# Minibinder design review: a predicted metal-binding protein from Megamonas

The target is a predicted metal-binding protein from Megamonas.

Target sequence: MITTKITVAHSDVASFLSKFQNVPRFLAYCKQCQNYNAKWSCPELTINPKTYLNDYSEIYLIGLKIIYDEETKKEINTKEKIIDFTTKLLRKMKNQLSDCLLEVEKEIPNSVSFSSGGCAWCCKCTRPSGNPCRKPEKMRYSLDSFGIDLSRVTEEFLNIKLLWGLDELPDYHTLIHAIVVKKDTDCELLMQKLNAIKINAIQLNKSLK

Starting binder sequence: GIYKELEKQARKLKPADGRELIHPVREFRRKQTAEAGLDLIAAKMEYIAKNGSKDLAAAFKEFMSQLGTQASEQ

Co-folded model of the target and the binder:
Amino acid sequence: MITTKITVAHSDVASFLSKFQNVPRFLAYCKQCQNYNAKWSCPELTINPKTYLNDYSEIYLIGLKIIYDEETKKEINTKEKIIDFTTKLLRKMKNQLSDCLLEVEKEIPNSVSFSSGGCAWCCKCTRPSGNPCRKPEKMRYSLDSFGIDLSRVTEEFLNIKLLWGLDELPDYHTLIHAIVVKKDTDCELLMQKLNAIKINAIQLNKSLK
Amino acid sequence: GIYKELEKQARKLKPADGRELIHPVREFRRKQTAEAGLDLIAAKMEYIAKNGSKDLAAAFKEFMSQLGTQASEQ
């Protein structure tokens, strides 16, 4: 059975950006990605990622750890199965967590959330055709599209090594979302809402057992 | 699999360049971390910068294809 675990940490925005943001370096990696210039949430961004967060004081990092059991790792054991499985699972998990954070935004004034990776609300993004985003109220940027060193952030704040599998599933995947808030935010209320988030893992086998 | 193909292509390079690519391949295979995967991508980009248009395209294209979903969703 696949299990999930949510971990939350926070840091002040100015020091977070100073320590972990390197837009030129991580843009070079994003250019290797199929989403480059193909998603409104991905580089090259239409806003300035170096200044976008200047008015925010705290960043809350939300790590969703998706832990595979041995049965799943044995079943999903070929390149084709891994690609198909992770495409479907990670998109569903990403969108569930993103919906949760969009609801938190409504309850926490002047907050804005970040998704993990490229936007997955639409089957086909309008960016390649030059048309405006169809869901601007739901589209959110990701920390990696802002040039943030996700591996260091995930390890230093969440105590999770970020894993990539190639010819086999890794022991787990981790989705990193965030929400940024302003100085006057009720941070106890925010933590209460973040700690209440529940994410449903997709069951590969409901078991006839 | 893809790791053996990456090492095979790296061995076709001049010895110093081949060694600079084989180590990141082996580290990524052993660790399975995004950090080690980014180190491997960086080693490829540095090789292209030093040698101009010379490219290990087929092996790295396959590597990037297999990682694309994970990179795009994480």

All structures and changes in binding described here are computed, not measured at the bench.

## Round 1: K31→Y

Under K31→Y, interaction with the target is predicted to be strongly disfavoured relative to the starting design, which remains the baseline. Binder K31, in helix 2, only grazes target L163, yet the variant cannot be placed reliably on the target. So slight a contact does not explain the loss.

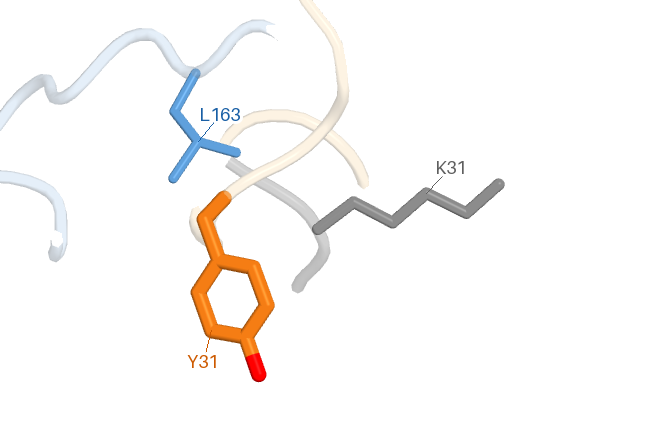
K31→Y overlaid on the earlier pose near target L163, with the old side chain in gray, the new one in orange and the target in blue. These views use one predicted model apiece and draw its polar contacts as dashes; the description keeps to bonds found in a majority of the models.

## Round 2: L38→E

L38→E is expected to weaken the complex greatly and is dropped. Binder L38, in helix 3, rests against target Y29 and W164, while the glutamate variant finds no dependable binding position. Burying a charge against these aromatic rings is the likely cost.

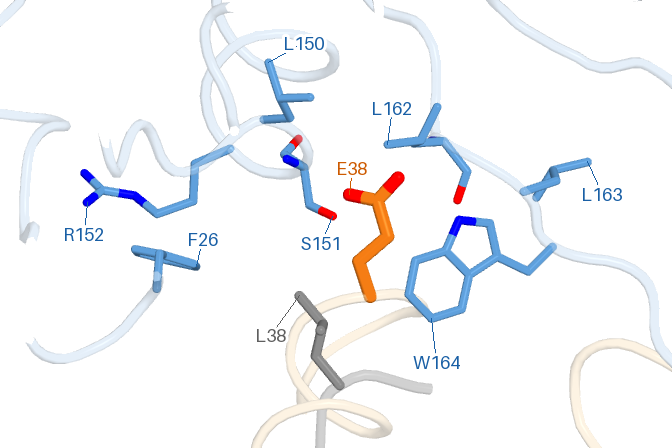
L38→E overlaid on the earlier pose, among target residues including F26, L150, L162 and W164.

## Round 3: E35→S + M64→I + E73→Q

With E35→S + M64→I + E73→Q, predicted binding rises sharply, and all three enter the baseline. In helix 3, serine removes a negative charge near target E155, probably easing repulsion. In helix 4, I64 loses methionine's contact with target Q32, and Q73 hydrogen-bonds to target T87 where glutamate met L90 and paired with K94. No single substitution can be credited.

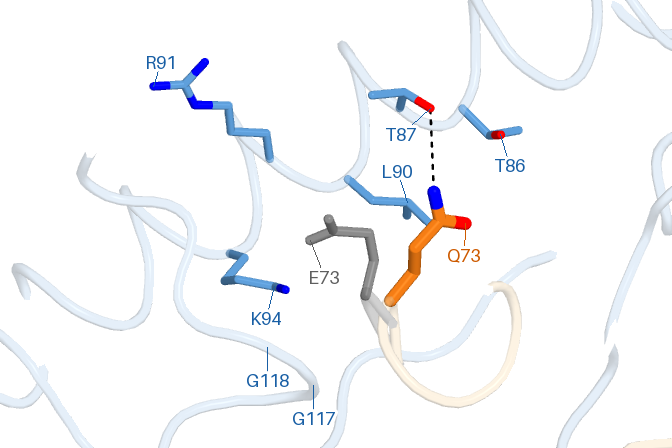
E73→Q with target residues including T86, T87, L90 and K94.

## Round 4: F28→G + A34→E + L38→I

With F28→G + A34→E + L38→I in place, the design is modelled to bind far worse, and the baseline stands. All three original side chains touch target W164, and the variant has no reliable placement. Removing a ring, adding a charge and shifting a branch could each disturb that hydrophobic cluster.

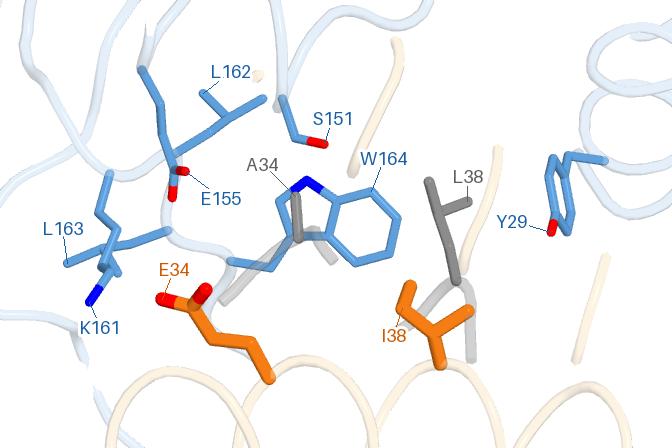
A34→E + L38→I overlaid on the earlier pose near target Y29, L162 and W164.

## Round 5: I48→V

Under I48→V, the computed interaction is favoured, and valine joins the baseline. Neither side chain at this helix 3 position keeps in contact with the target, so the effect is presumably indirect. Among the shifts elsewhere, binder R29 gains a salt bridge to target D167 and binder F28 reaches target L166, while binder M45 leaves target Y29.

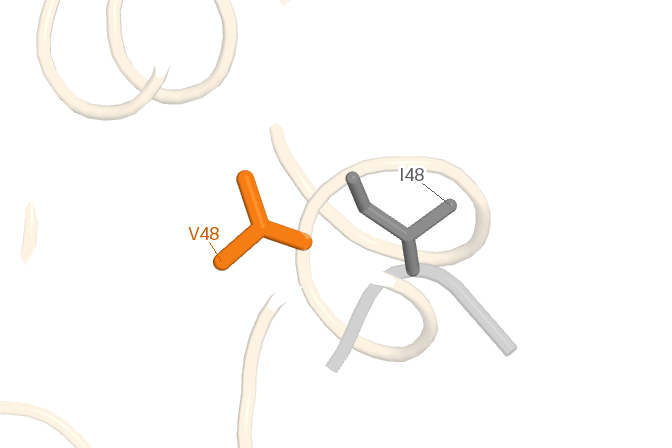
I48→V with the old binder overlaid on the new pose and no target residue near enough to draw.

## Round 6: Q32→K + T33→E + A71→M

Q32→K + T33→E + A71→M is expected to strengthen the complex and is carried forward. In the binder's loop, K32 retains the backbone hydrogen bond to target W164 and forms a salt bridge with target E168, while E33 loosens threonine's contact with target K161. In helix 4, M71 spans target Y29 and W164, where alanine reached only W164. The charge pair and the fuller packing may both contribute.

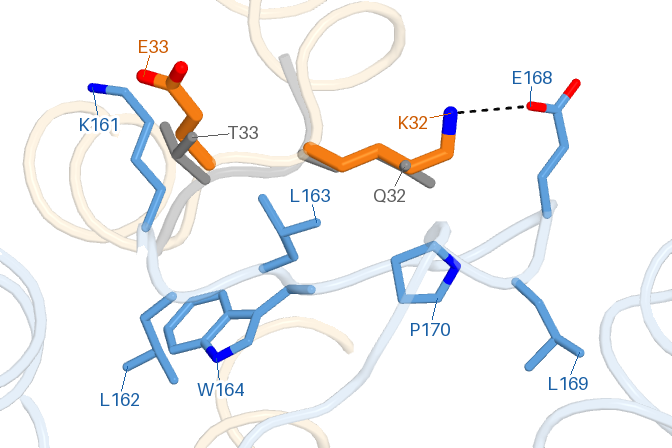
Q32→K + T33→E beside target K161, W164, E168 and P170.

## Round 7: L67→V

With L67→V, predicted binding falls steeply, so leucine stays. Binder L67, in helix 4, bridges target W164 and L166, but the shorter valine reaches only W164. That lost packing is the likely cause, perhaps compounded by the poorer fit of β-branched residues in helices.

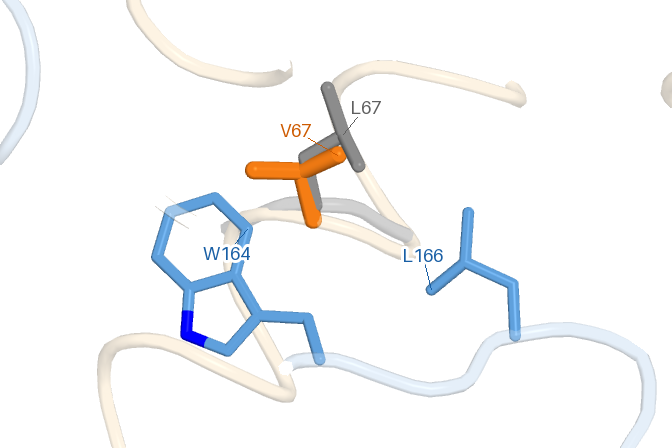
L67→V beside target W164 and L166.

## Round 8: I64→S + S72→Q + Q73→H

With I64→S + S72→Q + Q73→H in helix 4, the design is modelled to bind worse and is set aside. Binder S64 largely withdraws from target Q32, and H73 keeps target L90 but lacks glutamine's hydrogen bonds to target T86 and T87. A new bond from binder Q72 to target N35 apparently fails to compensate.

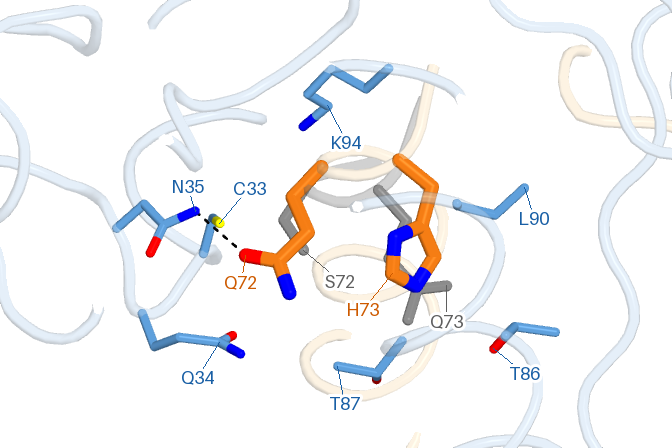
S72→Q + Q73→H near target N35, T86, T87 and L90.

## Round 9: E33→T + S35→E + Q73→E

Under E33→T + S35→E + Q73→E, all returns to starting residues, interaction is predicted to be disfavoured, and the baseline holds. Binder T33 regains target K161, and position 35 still only skims target S151. Binder E73 loses the hydrogen bonds to target T86 and T87, which, like round 8, suggests a preference for glutamine without isolating it.

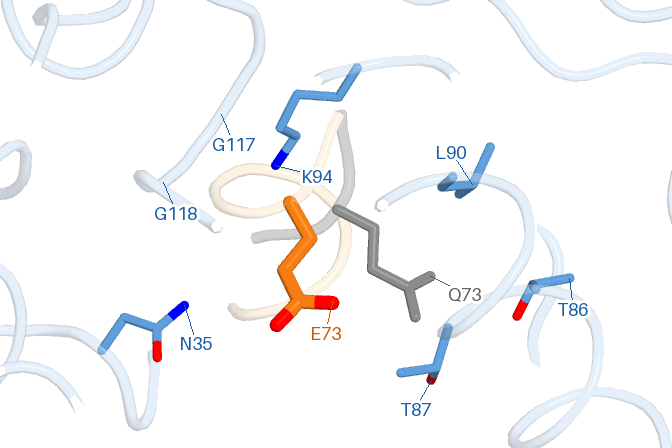
Q73→E near target T86, T87, L90 and K94.

## Round 10: L38→K + I64→L + Q74→Y

L38→K + I64→L + Q74→Y is expected to weaken the complex severely and is not kept. In the baseline, L38 meets target Y29 and W164, I64 meets target Q32, and the terminal Q74 lies against target H173 and L175. The variant's placement is too uncertain to yield contacts. Charge at binder position 38 is a suspect, as in round 2.

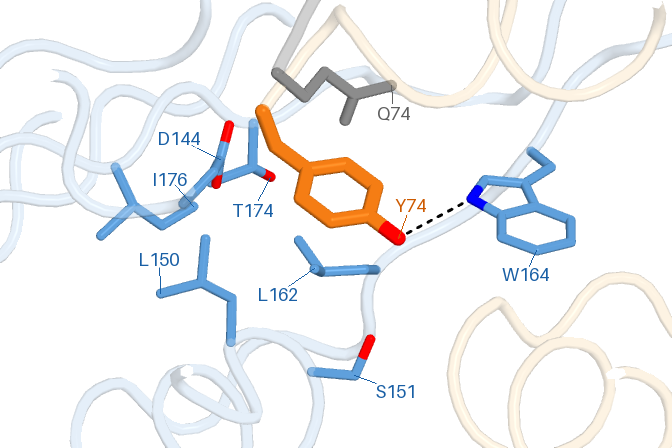
Q74→Y with target residues including L162, W164, T174 and I176.

## Round 11: R29→K + A34→M + G37→I

With R29→K + A34→M + G37→I, computed binding drops far below the baseline, which is retained. Lysine in helix 2 keeps the charge but loses arginine's salt bridge to target D167. In helix 3, M34 gives up packing against target L162, I37 makes no lasting contact, and L38 parts from target W164. Added bulk may push this helix away.

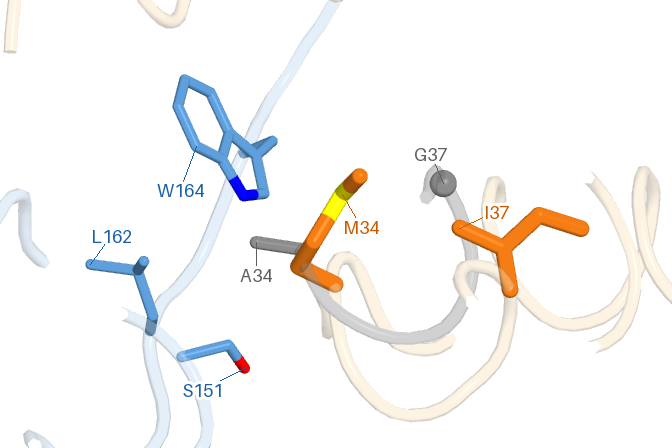
A34→M + G37→I beside target S151, L162 and W164.

## Round 12: R29→Y

With R29→Y in place, the design is predicted to bind much worse, so arginine stays. The tyrosine lies against target L166 and D167 but cannot form the salt bridge, and binder Y3 loses contact with both residues. Aromatic packing seems a poor replacement for the charge pair.

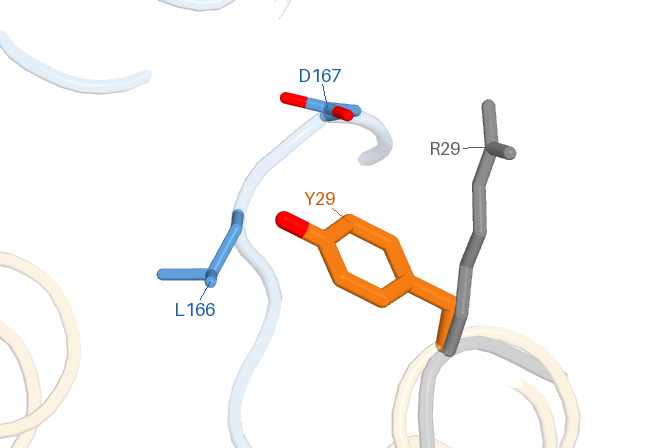
R29→Y beside target L166 and D167.

## Round 13: F28→L + E62→Q + F63→M

Under F28→L + E62→Q + F63→M, the modelled interaction is heavily disfavoured, and the baseline is unchanged. Both binder phenylalanines contact target L166, F28 also meets target W164, and E62 pairs with target K79. The variant has no trustworthy pose, so the cost of losing the rings or the charge cannot be traced.

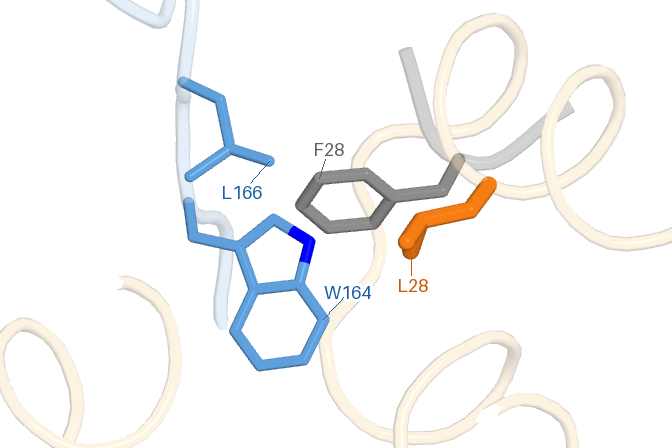
F28→L beside target W164 and L166.

## Round 14: K32→Q + N51→Y + L67→I

K32→Q + N51→Y + L67→I is expected to weaken the complex greatly and is discarded. Binder Q32 forfeits the salt bridge to target E168, while position 51 in helix 3 stays off the interface. Binder I67 touches target W164 but misses L166, just as valine does, suggesting that leucine's shape matters.

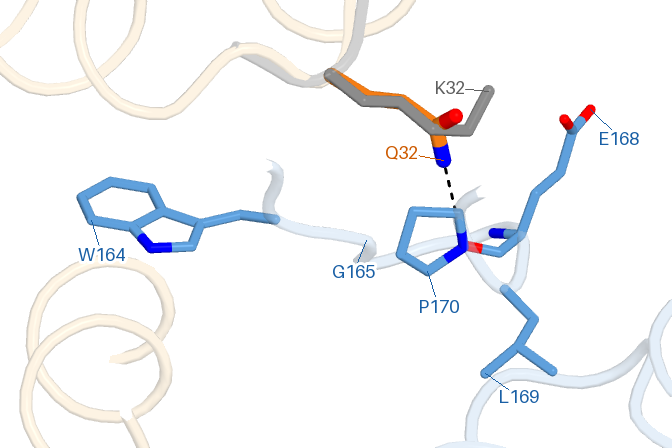
K32→Q near target W164, E168 and P170.

## Round 15: I64→M + M71→R + S72→G

With I64→M + M71→R + S72→G, predicted binding goes down sharply, and none is adopted. Binder R71 keeps target Y29 and W164 and adds a salt bridge to D144, G72 keeps the backbone bond to target G118, and M64 only brushes target Q32. These contacts explain little, though burying arginine or loosening helix 4 with glycine could be costly.

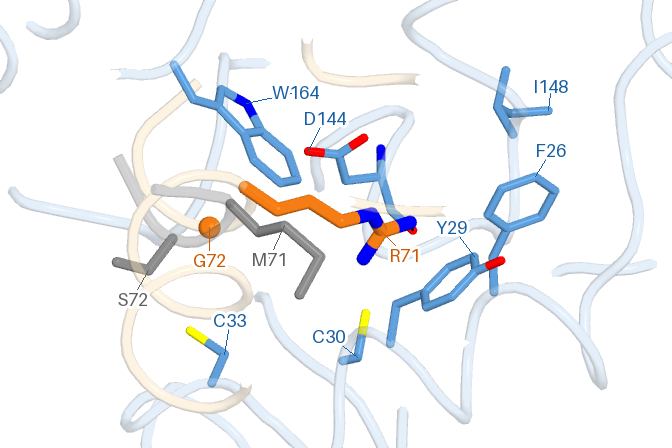
M71→R + S72→G near target F26, Y29, D144 and W164.

## Round 16: R29→I + A34→L + I64→V

With R29→I + A34→L + I64→V in place, the design is modelled to bind far worse, and the baseline stands. Binder I29 trades the salt bridge with target D167 for contact with W164, and L34 loses packing against target L162, while V64 still meets target Q32. Both losses echo round 11 and may account for the decline.

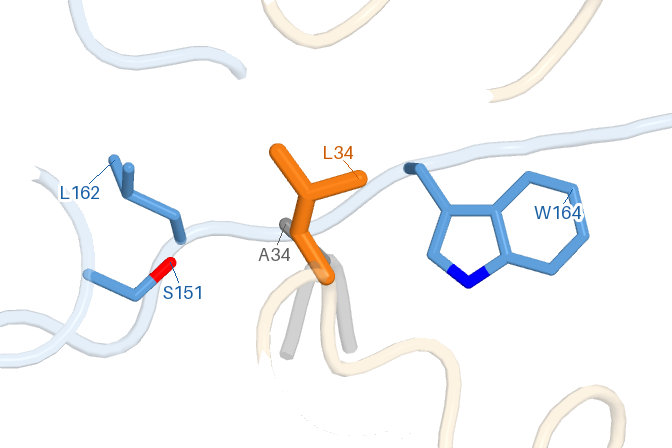
A34→L beside target S151, L162 and W164.

## Final design: Q32→K + T33→E + E35→S + I48→V + M64→I + A71→M + E73→Q

The best design combines rounds 3, 5 and 6. It is predicted to bind far better than the start, with a confidently modelled interface.

Final binder sequence: GIYKELEKQARKLKPADGRELIHPVREFRRKKEASAGLDLIAAKMEYVAKNGSKDLAAAFKEFISQLGTQMSQQ

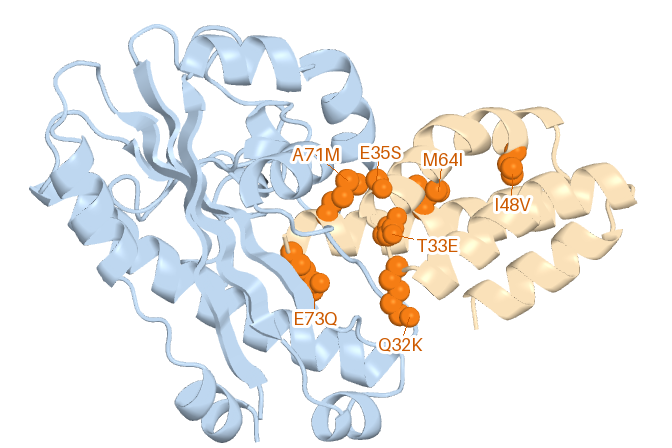
The final complex, with the target in pale blue, the binder in pale orange and the side chains that differ from the start as orange spheres.

## What this target wants from a binder

The predictions favour closely fitted hydrophobic packing around target Y29, W164 and L166, supplied by binder F28, A34, L38, F63, L67 and M71. Single substitutions support leucine at 38 and 67, while the preferences for a small residue at 34, aromatics at 28 and 63, and methionine at 71 rest on combined changes. Backbone hydrogen bonds tie binder positions 32 and 34 to target W164 and L162.

Around this core, they favour arginine at 29 and lysine at 32, facing target D167 and E168, along with neutral serine at 35 and glutamine at 73, which bonds to target T86 and T87. Of these, only position 29 is tested alone. Valine at 48 appears to help from outside the interface.

The predictions argue against charge at binder position 38, β-branching at 67, tyrosine at 29 or 31 and, less directly, larger residues at 34. An extra salt bridge or hydrogen bond does not by itself ensure better predicted binding.